Nanobody variants against a sesame pectinesterase inhibitor domain

Our target is a pectinesterase inhibitor domain-containing protein from Sesamum, or possibly one domain of it: MGSLSAGFLLLLLLNTCQAHDLIADVCSESDNPTLCNRILRSDPHSSQAQIPTLCEIIVQKALASIEAALDVAKSLSKGTNKEKCDVCAKSYSNAIDNLRECLRLLKMNDRSSITTILQKRVSKIRIDITTCDAEFGENQPPMLKAANRKCRGVTSMLLVFSKHL

Our starting binder is a 120-residue nanobody: QVQLVESGGALVQPGGSLRLSCAASGFTYSDYKTSWYRQAPGKEREWVAAILPGNGSTSYEDSVKGRFTISRDDARNTVYLQMNSLKPEDTAVYYCARTVITPFGYREYWGQGTQVTVSS

The predicted pose of the binder on its target:
């Protein structure tokens, strides 16, 4: 009763990589699966993680990306760009506050209706991100455009993963 | 059908006041930004003021700060531009634009404009 077949051992090895398979499967639902996989697989805490922990990791990555975009907006808040960058900074600050609430909700023991609540909050966060794009239109400074695009990419992952909660 | 209609443009003496309205119809209830632009004869269209989605924060072009006030009445689906201490250089066609802002992108809509003339 102690012998395992080579085929059973291979299945066990595949099962122990379930976190890898889970990330690939859910990232395939993203509009940018390559970015999704790269972001999650670069974080050692995502290994073998389940959906709630992956959502927490994504919230932390989104916080970092929006904090970086906020810094860019503040650094560009000069001259003719001042008013528009100040709009971006206010919007990013609102998004940061909302993301911190998302993290608090994910850490609660009772997650009743958590998918619906997170989807609504992430939608508001993404409206804040879009507001910065809309403020500049085609005239957005390249550094801010790139930072904002990253924010959109990471928060898109949260929409995708939170459906699985 | 989405529609924006500006009104309230008139001939006024320097130092006078006007209130422009931008009435919207056909929009679904969603977060949006409304902006006022103006275009003087022979000049490029320039931004004047905006009221943001969400908390309704406002912003103004430097030359109108302290004289113009943008406000929003959600019940009437209308945005106003109160213009005080008007000057001849404020003479222009004033346009409102509404930017519908979503989690996936934005889309901009324009009115047809209303003429403001400030002269003695």
């Amino acid at each position: 009763m102690g012998s395992l077949s080579a085929g059973f051992l291979l299945l066990l090895l595949l099962n122990t990589c379930q976190a890898h398979d889970l990330i690939a499967d859910v990232c395939s639902e993203s509009d940018n699966p390559t970015l999704c996989n790269r972001i999650l697989r670069s974080d050692p805490h995502s290994s073998q993680a389940q959906i709630p922990t992956l959502c927490e990791i994504i919230v932390q990555k989104a916080l970092a990306s929006i904090e970086a975009a906020l810094d860019v907006a503040k650094s560009l808040s000069k001259g003719t760009n001042k008013e528009k960058c100040d709009v971006c900074a206010k919007s990013y600050s609102n998004a940061i506050d909302n993301l911190r609430e998302c993290l608090r909700l994910l850490k609660m023991n009772d997650r009743s209706s958590i998918t619906t609540i997170l989807q609504k909050r992430v939608s508001k966060i993404r409206i804040d991100i879009t507001t910065c794009d809309a403020e500049f239109g085609e005239n957005q400074p390249p550094m801010l455009k790139a930072a904002n695009r990253k924010c959109r990419g990471v928060t898109s992952m949260l929409l995708v993963f939170s459906k699985h909660l | 059908q989405v529609q924006l209609v500006e009104s309230g443009g008139a001939l006024v003496q320097p130092g006078g006041s006007l209130r422009l309205s931008c009435a919207a119809s056909g929009f679904t209830y969603s977060d949006y930004k409304t902006s006022w632009y103006r275009q003087a004869p022979g000049k490029e269209r320039e931004w004047v003021a905006a009221i943001l989605p969400g908390n309704g924060s406002t912003s103004y072009e430097d030359s109108v700060k302290g004289r113009f006030t943008i406000s929003r009445d959600d019940a009437r689906n209308t945005v106003y531009l109160q213009m005080n201490s008007l000057k001849p250089e404020d003479t222009a066609v004033y346009y409102c634009a509404r930017t519908v802002i979503t989690p996936f992108g934005y889309r901009e809509y324009w009115g047809q404009g209303t003429q403001v003339t400030v002269s003695s």

The site is mostly helical. At its center are the target's Ile127, Thr130, Thr131 and Ala134, with charged residues such as Lys124, Arg126, Glu135 and Arg152 nearby. Numbering is sequential along each chain and follows no antibody scheme. Every structure, gain and loss here is a computed estimate, not a measurement. We compare each step with the best design so far, which we call the reference.

1. P53S + E108K is predicted to be strongly unfavorable for binding. In the binder, Pro53 of CDR2 only grazes the target's Thr131, and Glu108 of CDR3 has no steady partner. Yet the variant cannot be placed reliably on the target, which these sparse contacts do not explain.

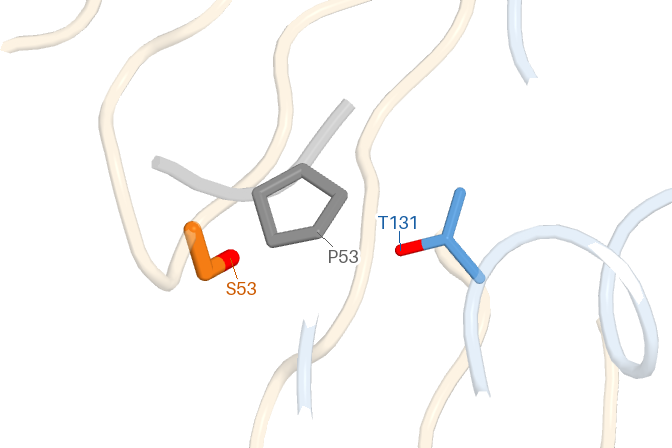
P53S beside the target's Thr131, with the old side chain in gray, the new one in orange and the target in blue. Dashes in these pictures mark polar contacts in a single prediction; the text follows the consensus of the predictions, so the two can differ.

2. Introducing P103W + F104D sharply decreases predicted affinity. Pro103, in CDR3, rests against the target's Ser123 and Ile127 and makes backbone hydrogen bonds to Arg126 and Arg152. The binder's Phe104 also bonds to Arg152 through its backbone. With both replaced, no dependable pose emerges, and we cannot divide the blame.

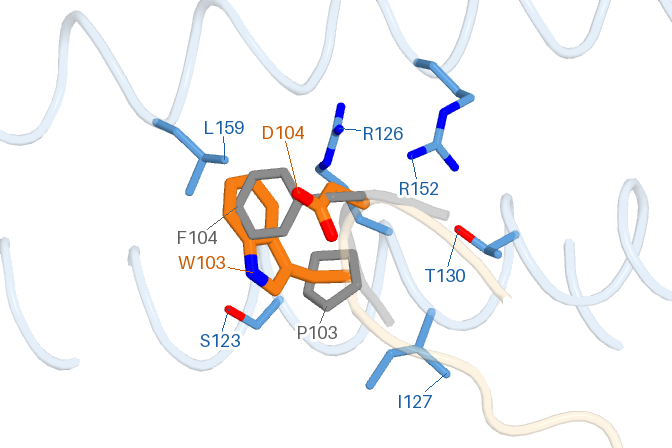
P103W + F104D with the target's Ser123, Arg126, Ile127 and Arg152.

3. Modeling suggests that with K33Y + P103A the binder loses much of its affinity. Tyrosine cannot reproduce the salt bridge from Lys33, in CDR1, to the target's Glu135, and alanine lacks proline's loop-stiffening ring. Either could explain why the binding mode becomes uncertain.

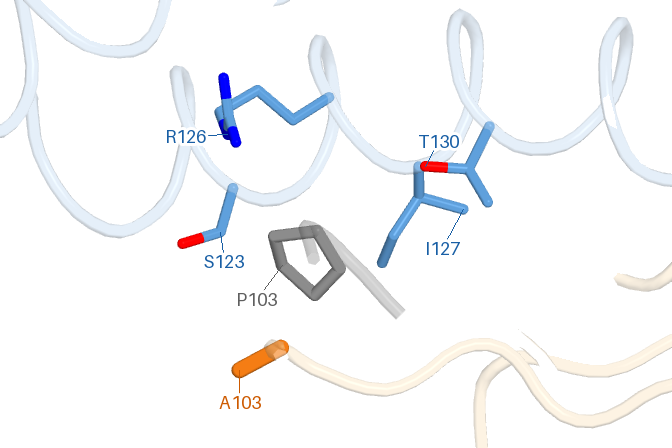
P103A laid onto the reference pose, near the target's Ser123, Arg126 and Ile127.

4. For Y29F + K33Y, the prediction is strongly unfavorable. The binder's Tyr29 has no lasting contact with the target, so the lost charge at position 33 is the likelier cause, though it is not tested alone and the variant's pose is unresolved.

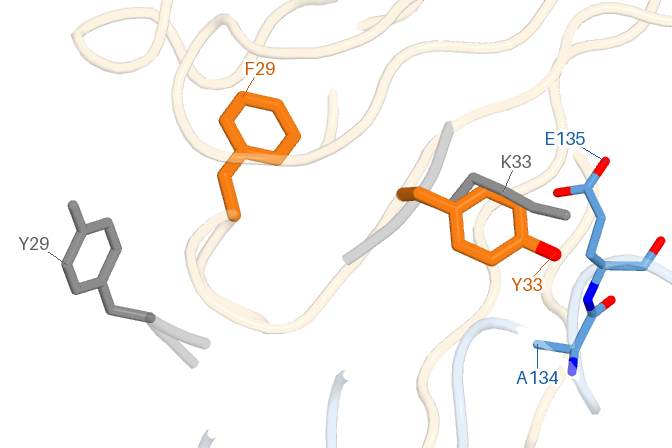
Y29F + K33Y laid onto the reference pose, with the target's Ala134 and Glu135.

5. Introducing N55H + F104D greatly lowers computed affinity. Asn55, in CDR2, merely brushes the target's Asn94, while Phe104 bonds to the target's Arg152. You might expect aspartate to suit a nearby arginine, but again a pair containing it yields no trustworthy complex.

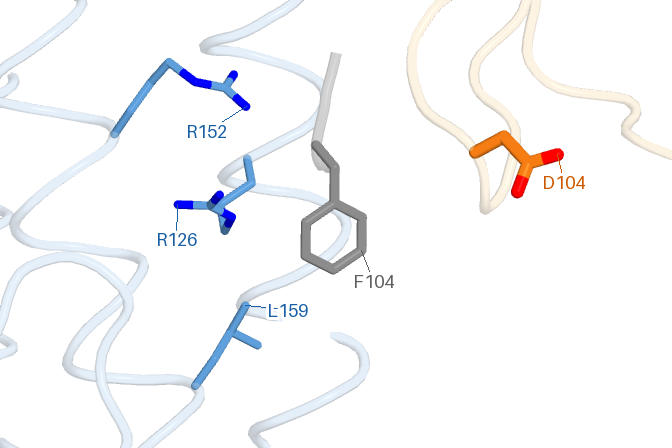
F104D overlaid on the reference pose, with the target's Arg126, Arg152 and Leu159.

6. With P103N, modeling suggests a large loss of affinity. This isolates the proline, and replacing it is enough to leave the pose undefined. Asparagine is polar and more flexible, so it probably fits the target's Ile127 poorly and holds the backbone less firmly toward the arginines.

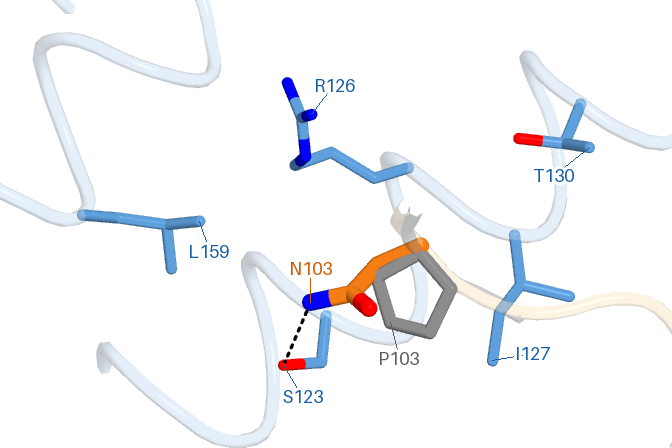
P103N among the target's Ser123, Arg126 and Ile127.

7. P103Y is computed to be unfavorable. The drop is smaller than with asparagine, although the pose is again unreliable. Perhaps an aromatic ring recovers some nonpolar contact with the target, without proline's restraint on the backbone.

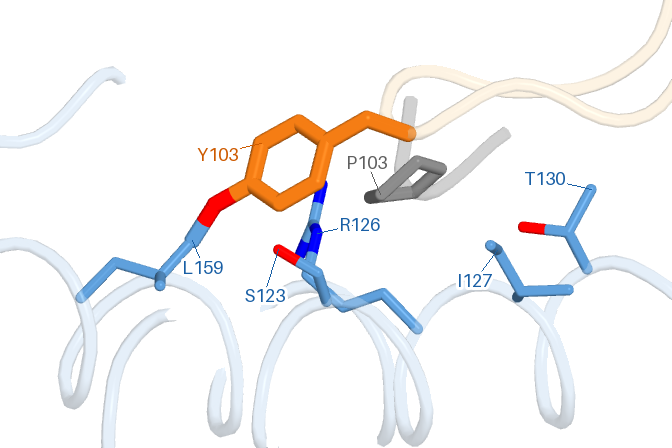
P103Y among the target's Ser123, Arg126 and Ile127.

8. Introducing K33E + Y106S steeply reduces predicted affinity. Glutamate puts a negative charge where lysine pairs with the target's Glu135. Serine removes the CDR3 ring that lies across the target's Thr130, Asp133 and Ala134. Both plausibly contribute, and no convincing arrangement remains.

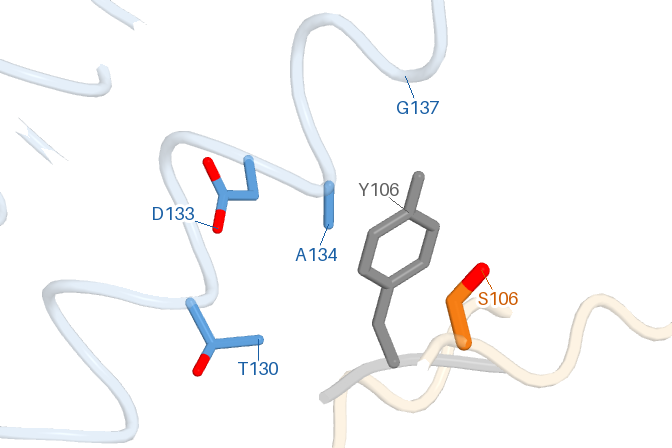
Y106S laid onto the reference pose, with the target's Thr130, Asp133 and Ala134.

9. Modeling suggests that with G105T + Y106L the binder loses a great deal of affinity. Gly105 sits at the edge of contact with the target's Thr130 and Arg152. Threonine may crowd that spot, and leucine may be a poor substitute for Tyr106's flat ring, but we have no firm pose to check.

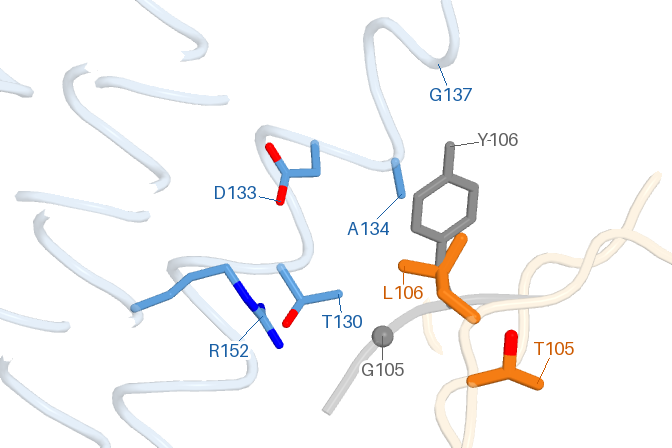
G105T + Y106L overlaid on the reference pose, with the target's Thr130, Asp133, Ala134 and Arg152.

10. T99I is unfavorable in the prediction. Thr99, in CDR3, only skims the target's Ala134, and with isoleucine the binder's placement becomes doubtful. So light a contact does not explain the loss. Our reference is still the starting design.

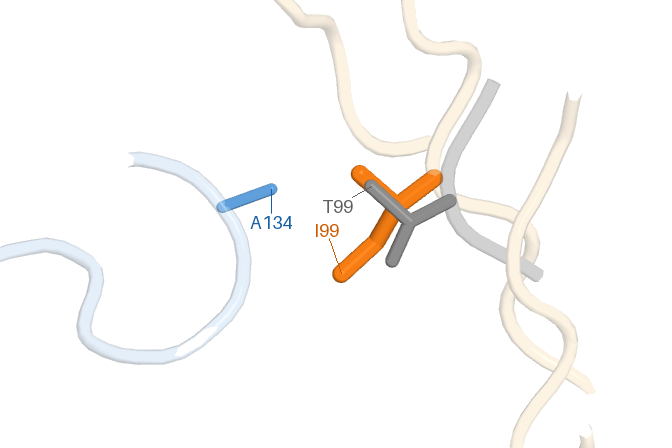
T99I beside the target's Ala134.

11. Introducing D31Y increases predicted affinity. This CDR1 position leans on the target's Ile127 both before and after. The partner is the same, but an aromatic ring probably suits a hydrophobic isoleucine better than a carboxylate does. We carry D31Y forward in the new reference.

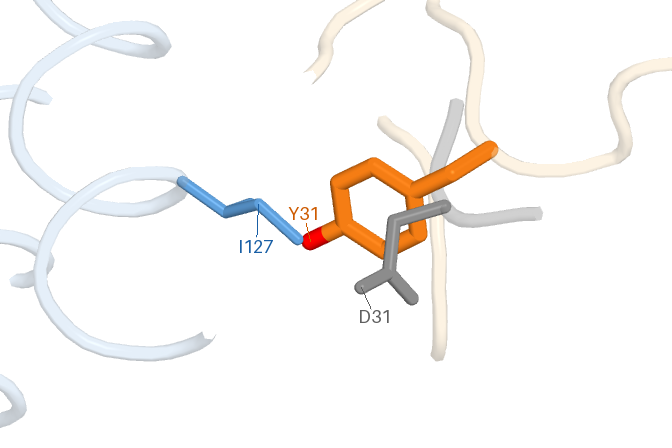
D31Y beside the target's Ile127.

12. With I101F + F104N, the modeled binder loses much of its affinity. Ile101, in CDR3, nestles against the target's Thr130, Thr131 and Ala134, where phenylalanine may be too bulky. Asparagine at 104 could also disturb the backbone bond to the target's Arg152. The pose is uncertain, and the two effects remain entangled.

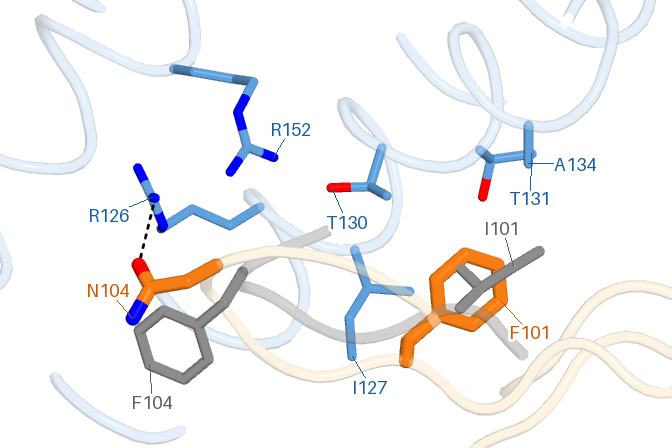
I101F + F104N with the target's Thr130, Thr131, Ala134 and Arg152.

13. T99Y + F104W is predicted to be unfavorable. Here the contacts survive: Tyr99 still just reaches the target's Ala134, and Trp104 keeps the backbone bond to the target's Arg152. The larger rings find no new partners, and the contacts leave the decline unexplained.

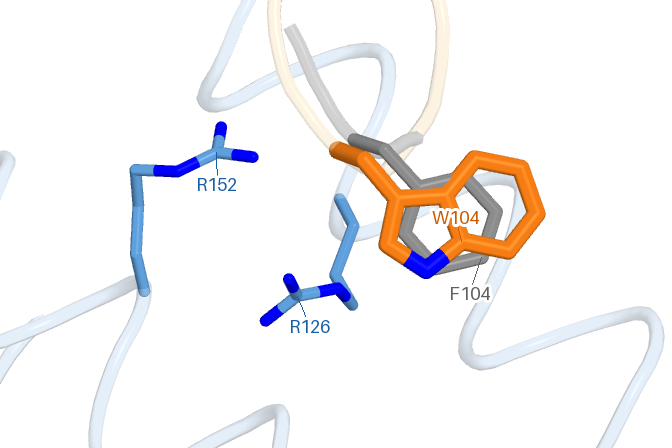
F104W with the target's Arg126 and Arg152.

14. Introducing P53S + G54D greatly increases predicted affinity. Neither CDR2 position has a steady contact in the reference. Ser53 still has none, but Asp54 forms a salt bridge with the target's Lys124, despite lying near the target's like-charged Asp128. Elsewhere, the binder's Tyr31, Trp47 and Leu52 gain packing against the target's Lys124, Lys84 and Thr131, respectively. The bridge is an appealing explanation, but removing proline may also let the loop settle differently. Both mutations join D31Y in the reference.

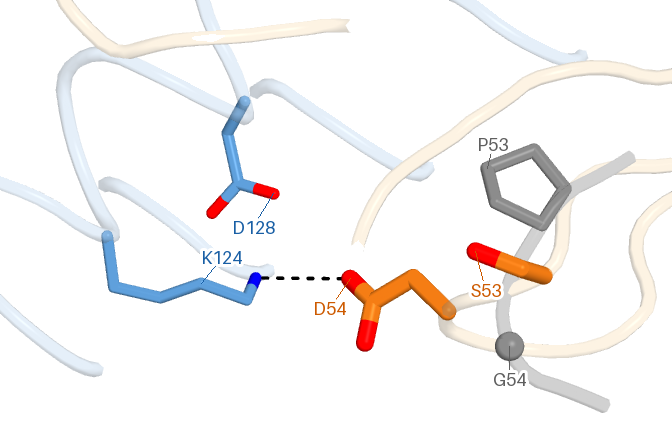
P53S + G54D with the target's Lys124 and Asp128.

15. Modeling suggests that Y31E costs the binder much of its affinity. Tyr31 now lies against the target's Lys124 and Ile127. Glutamate could in principle pair with that lysine, yet no reliable pose results. With aspartate also inferior here, the position seems to favor a broad packing surface over a negative charge.

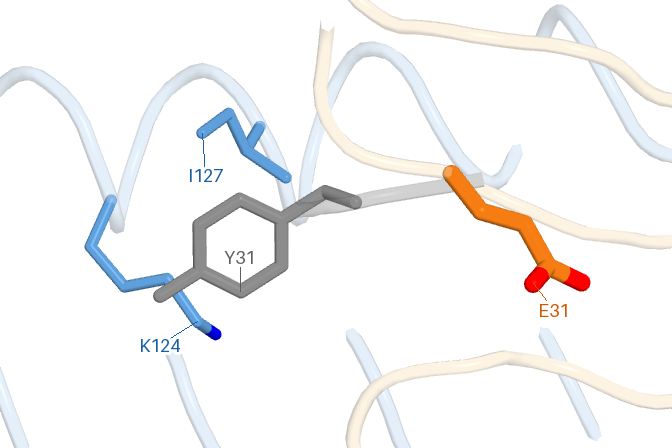
Y31E laid onto the reference pose, with the target's Lys124 and Ile127.

16. For F104T + Y106P, the computed effect is strongly unfavorable. Proline removes the ring covering the target's Thr130, Asp133 and Ala134, and either mutation could distort the backbone that reaches Arg152. The variant has no well-defined placement, so this remains an inference.

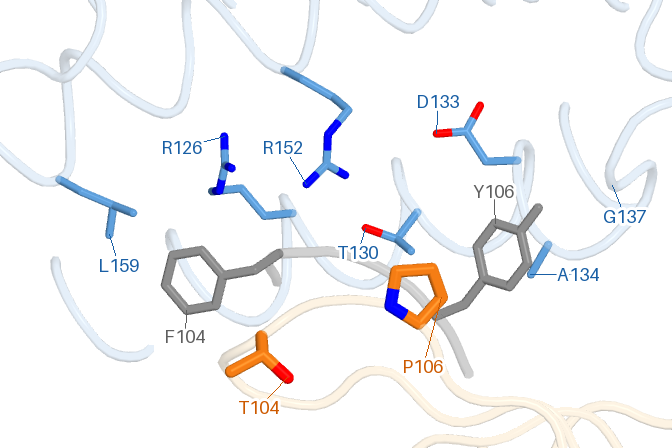
F104T + Y106P overlaid on the reference pose, with the target's Thr130, Asp133, Ala134 and Arg152.

17. Introducing K33H sharply decreases predicted affinity. In this reference, Lys33 donates a hydrogen bond to the backbone of the target's Ala134. Histidine is shorter and mostly neutral, so it may miss both that backbone and the neighboring Glu135, and the pose becomes unreliable.

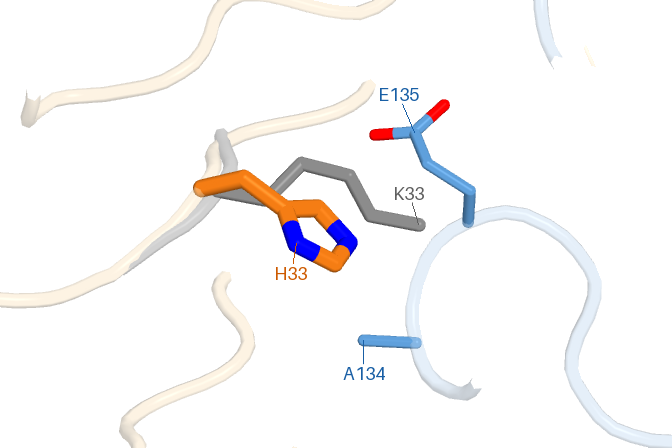
K33H laid onto the reference pose, with the target's Ala134 and Glu135.

The best design of the series carries D31Y + P53S + G54D and ranks far above the start, with a confidently predicted interface: QVQLVESGGALVQPGGSLRLSCAASGFTYSYYKTSWYRQAPGKEREWVAAILSDNGSTSYEDSVKGRFTISRDDARNTVYLQMNSLKPEDTAVYYCARTVITPFGYREYWGQGTQVTVSS

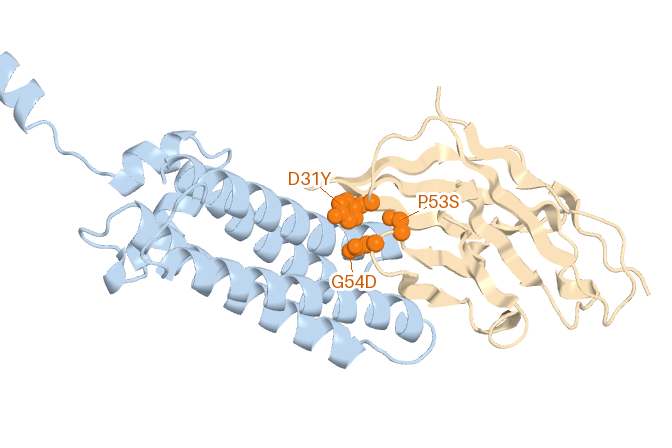
The whole final complex, with the target in pale blue, the binder in pale orange and the side chains of D31Y + P53S + G54D as orange spheres.

So what does this target want from a binder? The predictions favor a CDR3 that covers the target's surface from Ser123 to Ala134, using a branched hydrophobic Ile101, a rigid Pro103 and an aromatic Tyr106. The backbone of binder residues 102 to 104 supplies hydrogen bonds to the target's Thr130, Arg126 and Arg152. The case for Pro103 is the most direct, since Ile101, Phe104, Gly105 and Tyr106 change only in pairs.

Around that core, they favor an aromatic ring at binder position 31, a long, positive lysine at 33, and Ser53 together with an acidic Asp54 facing the target's Lys124. The binder's Trp47, Ser59, Tyr60 and Lys65 extend the modeled interface to the target's Glu83 and Lys84, though no step tests them. The predictions argue against acids at 31, replacing Lys33 or Pro103, and adding bulk at 99. What they favor is keeping CDR3 intact while CDR1 and CDR2 engage the target's Lys124 and Ile127.